# A Nanobody at the Surface of ClpS

Let's begin with a methionine. It sits at the start of a helix in our target, the gammaproteobacterial Clp protease adapter protein ClpS, and two loops of a nanobody meet around it. Every structure and outcome you'll hear about is computed, with no experiment behind it.

Here is the target: MKNEVNKEYTTNLEALTETGEPPLYAVVVHNDDFTPMEFVVGILEKFFFMDRQQAAQTMLEAHTNGKAACGIFSKDYAESKIVQVIEYAHTHEHPLHCSMEVA

And here is the starting nanobody: EVQLVESGGGLVKPGGSLRLSCAASGFTFSDYAMAWFRQAPGKEREFVSAIFSGVITFYARSVKGRFTISRDNAKNSLYLQMNSLRAEDTAVYYCAAAGKPPRQLRPGTFDYWGQGTLVTVSS

Here is the predicted structure of the unmutated complex.
């Protein structure tokens, strides 16, 4: 019985330990003319853990500039946040758009 | 009849302070989002500050850190404390009220308006 295991283990270990850090992503809320401003403030507090002042300023930034960053996360976490926000907004019948961009 | 009556405007030097008041009547004050707008000569009316649901406040970038909006629901009154005034703050200041949750901070969102009070910042 021969020992091919060392080569395969070494190759597998290098594959398992070789990681590049994925890029980070900004989650971005988009302004629209239909979602109440207080609702967006609530979203920012609930899902991005902003305090009232920070949330209000971020909402105003979105209103002024068309969009505003809500936080920076790993790819999977950013995707999860977007789904949570969009599902929550749709449950309340608001067309709020949320996306992600490489930070 | 809905009325909004501004007061407290006047002439002040750069770096000075003024406190504007708006007395409201004819509606359930606590149910309304309240705002200050201003209009300089030859310019469009622009947003200054708003206060929603008693505690949520918004400030235009040009006034944040210098102006403070507040309301007293028991007195049906809205206030704007203006500090560190600059020549660019010279304008007629208007009190405005919206009965539905605002979706935008534009003049068309607001149902009721005061007559305005003049603030002049000059040496």
């Amino acid at each position: 019985m021969k020992n091919e295991v060392n080569k395969e283990y070494t190759t597998n270990l290098e594959a398992l330990t070789e990681t590049g850090e994925p890029p980070l992503y900004a989650v971005v809320v988009h302004n629209d003319d239909f979602t109440p401003m207080e609702f967006v403030v609530g979203i920012l507090e609930k899902f991005f853990f902003m305090d009232r002042q920070q949330a209000a300023q971020t909402m105003l930034e979105a209103h002024t500039n068309g969009k505003a960053a809500c936080g920076i996360f790993s790819k999977d976490y950013a995707e999860s946040k977007i789904v949570q926000v969009i599902e929550y907004a749709h449950t309340h019948e608001h067309p709020l758009h949320c996306s992600m961009e490489v930070a | 009849e809905v009325q909004l009556v501004e007061s407290g405007g006047g002439l002040v030097k750069p770096g000075g302070s003024l406190r504007l008041s708006c007395a409201a009547s004819g509606f359930t004050f606590s149910d309304y989002a309240m705002a200050w707008f201003r209009q300089a000569p030859g310019k469009e009316r622009e947003f200054v500050s708003a206060i929603f649901s008693g505690v949520i406040t918004f400030y235009a970038r040009s006034v944040k850190g210098r102006f403070t909006i507040s309301r007293d629901n028991a007195k049906n009154s809205l206030y704007l404390q203006m500090n560190s005034l600059r020549a660019e703050d010279t304008a007629v200041y208007y009190c405005a009220a919206a009965g539905k949750p605002p979706r935008q901070l534009r003049p068309g969102t607001f149902d009721y308006w005061g007559q305005g009070t003049l603030v002049t910042v000059s040496s």

Numbering runs sequentially along each chain, without an antibody scheme. Our methionine is the target's M37, touched by the binder's F52 and F58 from CDR2 and L105 from CDR3. CDR2 lies against the target's helices, while CDR3 also follows its loop from D33 to P36. Each step edits the current lead, the best design so far.

## Around the target's M37 and E38

We start with F52->Y in CDR2 and R106->P in CDR3, and predicted affinity falls. In the current lead, F52 rests against the target's M37 and E38, and R106 forms a salt bridge with its D33. Proline cannot supply that charge, but the variant has no reliable pose to show what gives way.

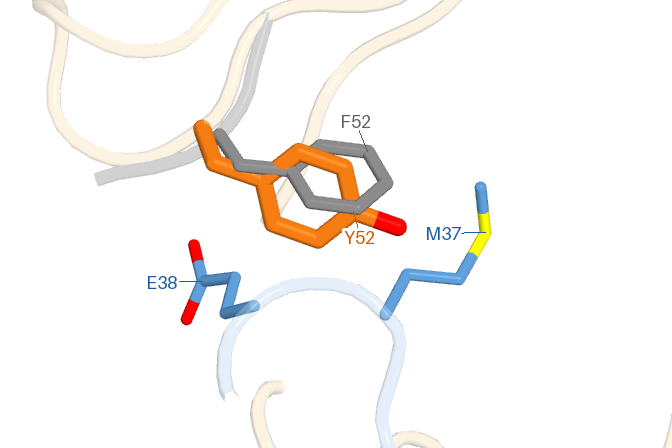
F52->Y overlaid on the earlier pose near M37 and E38, with the old side chain gray, the new one orange and target residues blue. Each close-up shows one of several predicted models, with close polar atoms joined by dashes; some don't hold up in repeat predictions, and the text doesn't count them.

Pair F52->R with R106->N, and predicted affinity falls again. You might expect arginine to suit the target's acidic E38, but it replaces a ring suited to methionine, while asparagine removes the charge facing D33. With the placement uncertain, either could be responsible.

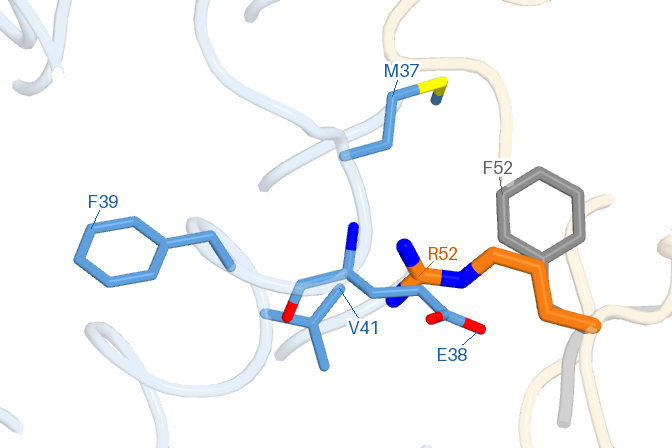
F52->R overlaid on the earlier pose, beside target M37, E38, F39 and V41.

F52->Q with its neighbour S53->G also lowers predicted affinity. The binder's S53 hydrogen-bonds to target E38, and glycine has no hydroxyl to do that. No dependable structure emerges, so we can only infer that the ring, the hydroxyl or both are missed.

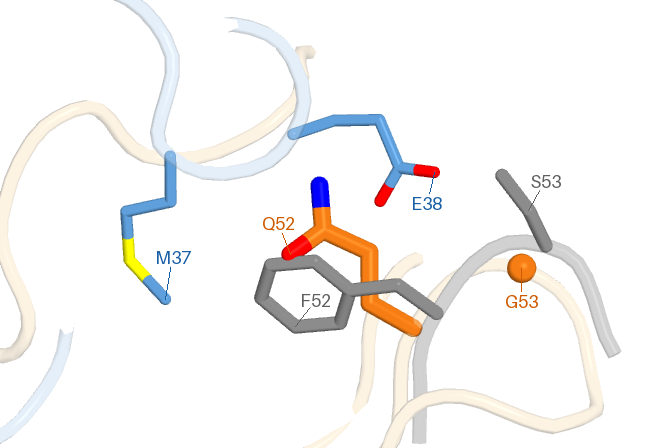
F52->Q and S53->G beside target M37 and E38.

## The edge of CDR2 and the target's loop

Next come T57->F in CDR2 and Q104->Y in CDR3, and predicted affinity drops. Binder T57 only grazes target A56, whereas Q104 hydrogen-bonds to target D33 and lies against H63. A ring may be too bulky there, though this double edit cannot be placed with confidence.

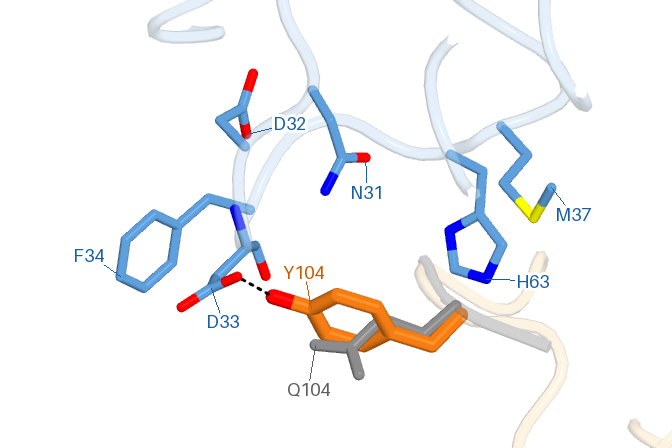
Q104->Y among target residues including D33, F34 and H63.

With Y59->A in CDR2 and R103->Y in CDR3, predicted affinity falls. Y59 hardly reaches the target, but R103 lies along its D33, F34 and P36 and hydrogen-bonds to the F34 backbone. That makes losing arginine a plausible cause, although the pose is unresolved and Y59 could support the nanobody's own fold.

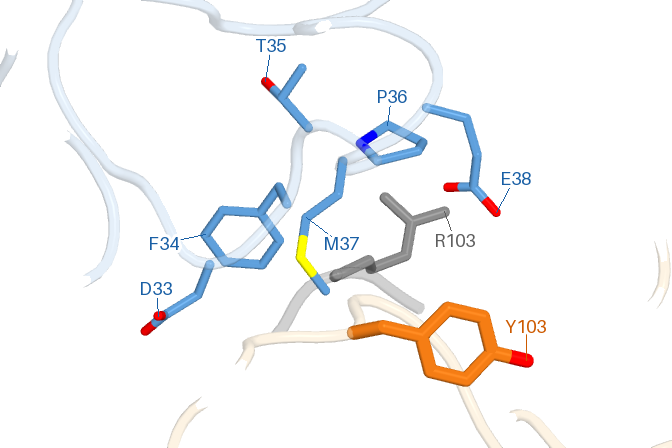
R103->Y beside the target stretch from D33 to E38.

With T57->Q in CDR2 and P102->I in CDR3, predicted affinity rises. Where threonine brushed target A56, glutamine hydrogen-bonds to target Q53. Position 102 keeps its backbone bond to M37, and the binder's P101 now settles against target P36. Either edit could account for the gain, and both pass into the current lead.

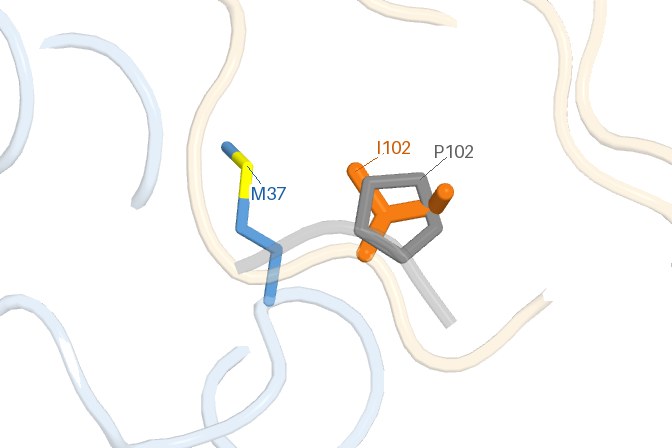
P102->I beside target M37.

## CDR2 against the helices

Combine F58->S with R106->S, and predicted affinity falls sharply. F58 covers a hydrophobic patch made of the target's M37, V41, A56, M59 and L60, while R106 in this lead merely skims H63. The variant's position is uncertain, but a small polar serine probably leaves that patch poorly covered.

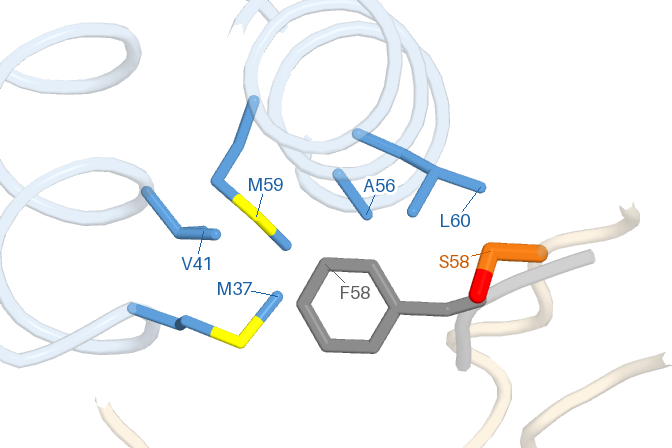
F58->S with target M37, V41, A56, M59 and L60.

F52->W together with R106->N brings a steep fall in predicted affinity. No trustworthy pose results here either. Since R106 makes so little contact in this lead, one reading is that tryptophan is too large for phenylalanine's place against target M37 and E38.

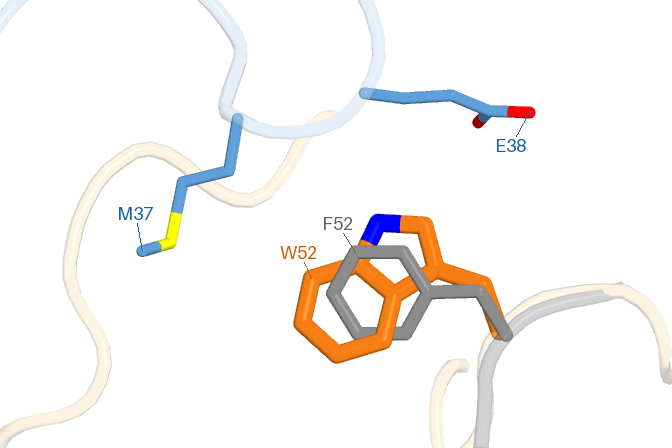
F52->W next to target M37 and E38.

Now take I56->L in CDR2: predicted affinity rises. Both side chains touch the target's E38, V41 and R52, so the contacts don't explain the difference. Leucine branches farther from the backbone and may sit more comfortably. We carry it forward.

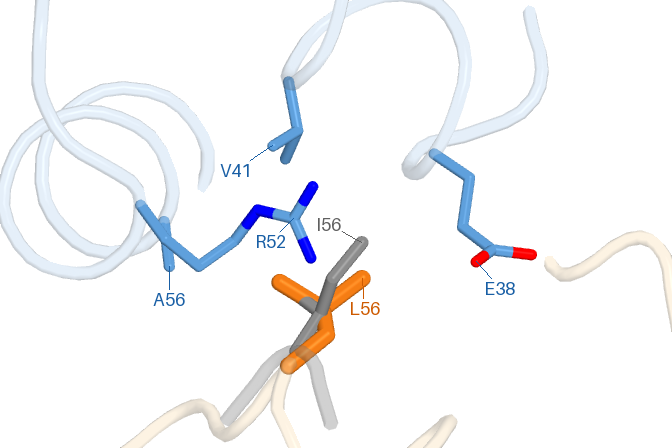
I56->L with target E38, V41, R52 and A56.

## CDR3 beside the target's D33 and H63

After G54->S in CDR2 and Q104->N in CDR3, predicted affinity goes up, and both edits join the current lead. Position 54 has no consistent target contact before or after, and asparagine lies against target D33 and H63 just as glutamine does. The shorter amide may fit better, or serine may steady CDR2; the contacts can't tell us.

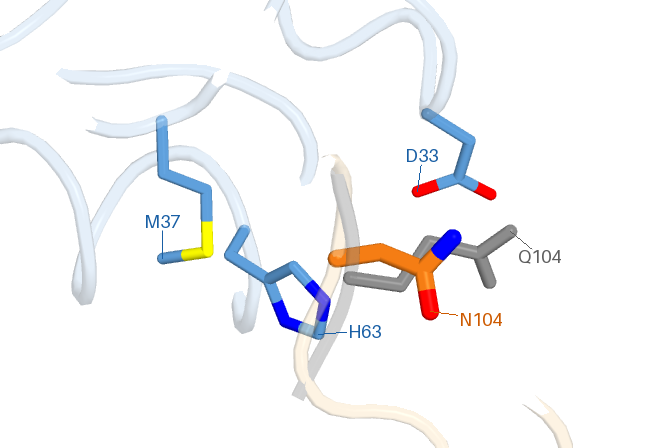
Q104->N with target D33, M37 and H63.

R103->N and N104->F send predicted affinity far down. At binder position 103, the hydrogen bond moves from the target's F34 backbone to that of D33, and contact with P36 disappears. F104 still touches D33 and H63, but binder R106 loses its packing against H63. The pair may shift how CDR3 sits.

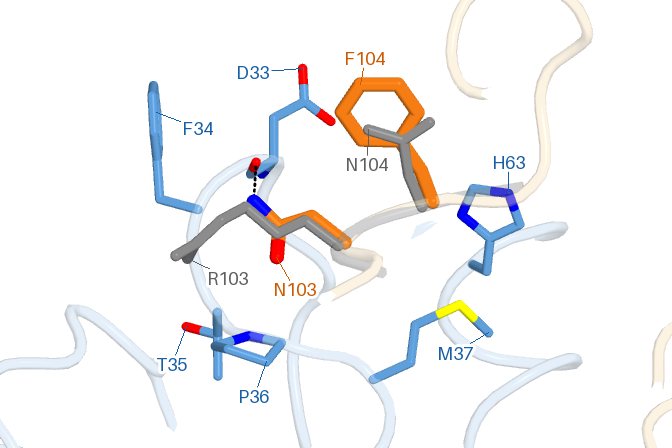
R103->N and N104->F near target D33, F34, P36 and H63.

What about L105->F alone? Predicted affinity falls steeply. This CDR3 position keeps its contact with target M37 and its backbone bond to H63, and adds packing against L60 and H63. But elsewhere in the binder, F58 loses M37, N104 loses D33, and R106 loses H63. The larger ring seems to gain its contacts by displacing its neighbours.

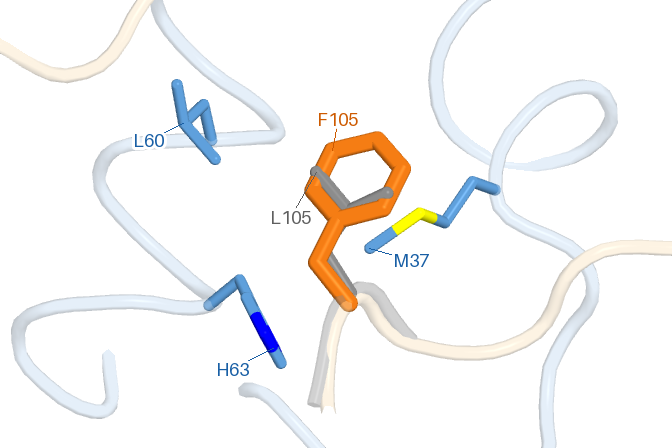
L105->F with target M37, L60 and H63.

F52->E plus L105->Y likewise gives a large fall in predicted affinity. Glutamate puts a negative charge near target E38, where repulsion is likely. Tyrosine touches target L60 but gives up leucine's packing on M37 and backbone bond to H63. A new backbone hydrogen bond from binder V55 to target R52 apparently cannot compensate.

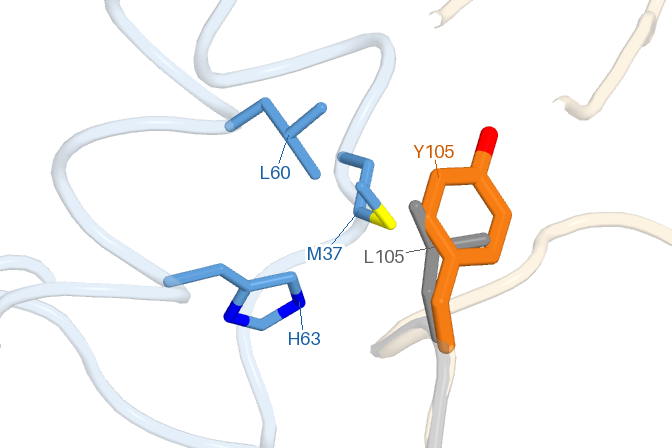
L105->Y with target M37, L60 and H63.

## Across the loop and the helical face

In the step with P101->N and R103->K, both in CDR3, predicted affinity falls. Asparagine scarcely reaches target P36, where proline packed. Lysine keeps the charge and lies along target D33 through P36, but lacks the bond to the F34 backbone, suggesting that charge alone is insufficient. Meanwhile, binder L56 gains target A56, and F58 loses V41.

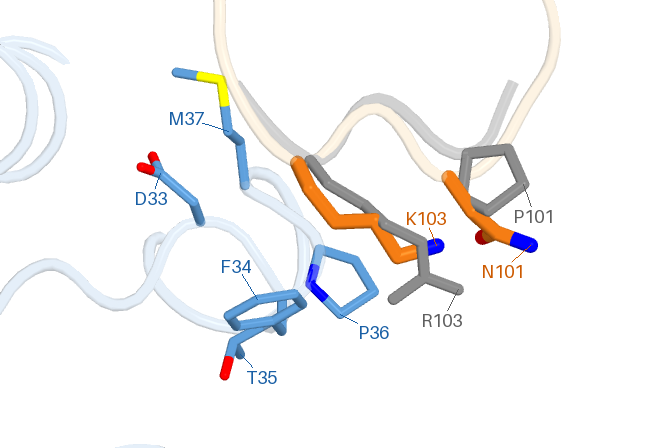
P101->N and R103->K beside the target stretch from D33 to M37.

Back in CDR2, L56->R with F58->L lowers predicted affinity greatly. L56 lies against the target's E38, V41 and R52, so arginine would bring a positive charge near another. Leucine at 58 would cover less of the hydrophobic patch. Both explanations are tentative, since the variant has no settled pose.

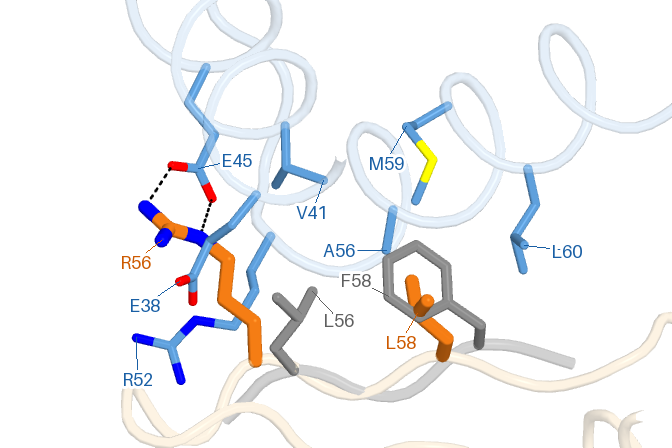
L56->R and F58->L among target residues including E38, V41, R52 and M59.

Try F58->W with Y59->F, and predicted affinity drops a long way. Tryptophan hydrogen-bonds to the target's A56 backbone but loses V41, while position 59 still only brushes L60. Binder I102 and R103 pick up target M37 and T35 respectively, yet F52 leaves M37 and P101 leaves P36. The bigger ring plausibly disturbs the fit of both loops.

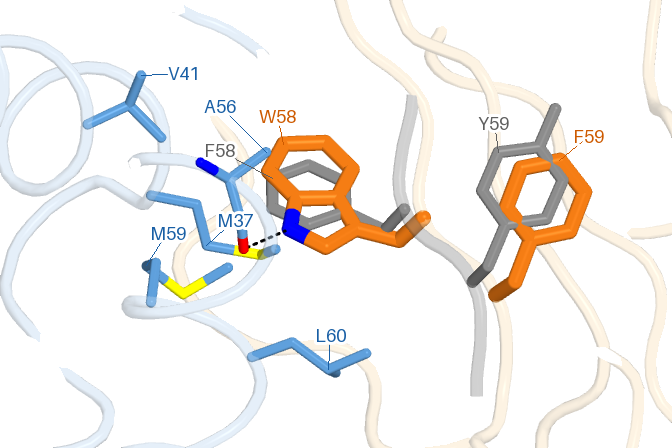
F58->W and Y59->F with target M37, V41, A56, M59 and L60.

In CDR3, I102->Y and R103->I make predicted affinity fall sharply. Position 102 bonds to target M37 through its backbone, which tyrosine could in principle preserve. Isoleucine's side chain, however, cannot replace arginine's hydrogen bond to the target's F34 backbone. Without a credible pose, the cause stays open.

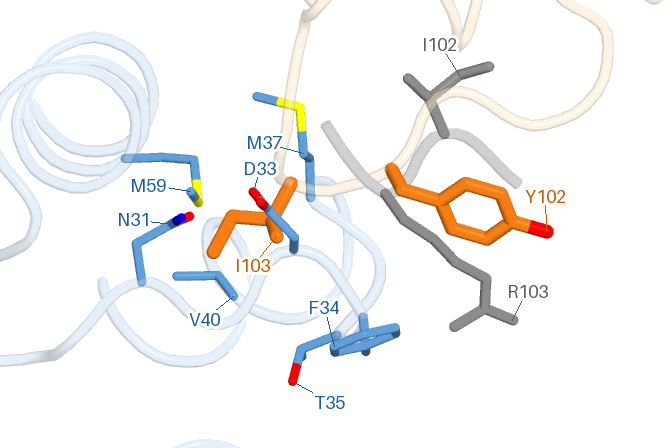
I102->Y and R103->I overlaid on the earlier pose, near target residues including D33, F34, T35 and M37.

## What ClpS wants from a binder

The best design of the series is this one: EVQLVESGGGLVKPGGSLRLSCAASGFTFSDYAMAWFRQAPGKEREFVSAIFSSVLQFYARSVKGRFTISRDNAKNSLYLQMNSLRAEDTAVYYCAAAGKPIRNLRPGTFDYWGQGTLVTVSS

It carries G54->S, I56->L, T57->Q, P102->I and Q104->N. Its predicted affinity is far above the start's, and its interface is modelled with confidence.

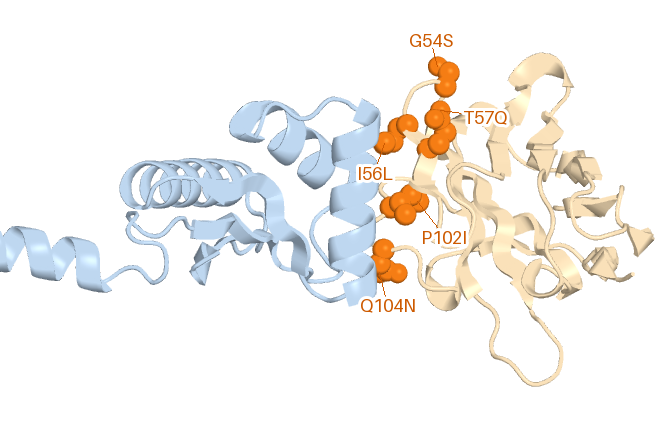
The whole final complex, with the target pale blue, the binder pale orange and side chains that differ from the start as orange spheres.

So what should you take home? The predictions favor closely fitted hydrophobic side chains around the target's M37 and V41: phenylalanine at binder positions 52 and 58, and leucine at 56 and 105. Only the leucine preferences rest on single edits. In the binder's framework, F47 touches target L60 and K64 bonds to target Q57, though neither is varied.

Along the target's loop, the favored binder has proline at 101 against P36, a backbone bond from I102 to M37, and arginine at 103 reaching the F34 backbone. A small amide at 104 lies against D33 and H63, and arginine at 106 forms a salt bridge with D33.

The predictions argue against larger rings at binder positions 52 and 58, aromatics at 104 and 105, small or polar replacements over the hydrophobic patch, and like charges near the target's E38 or R52. They favor a side chain that fills its own space while leaving its neighbours' contacts intact.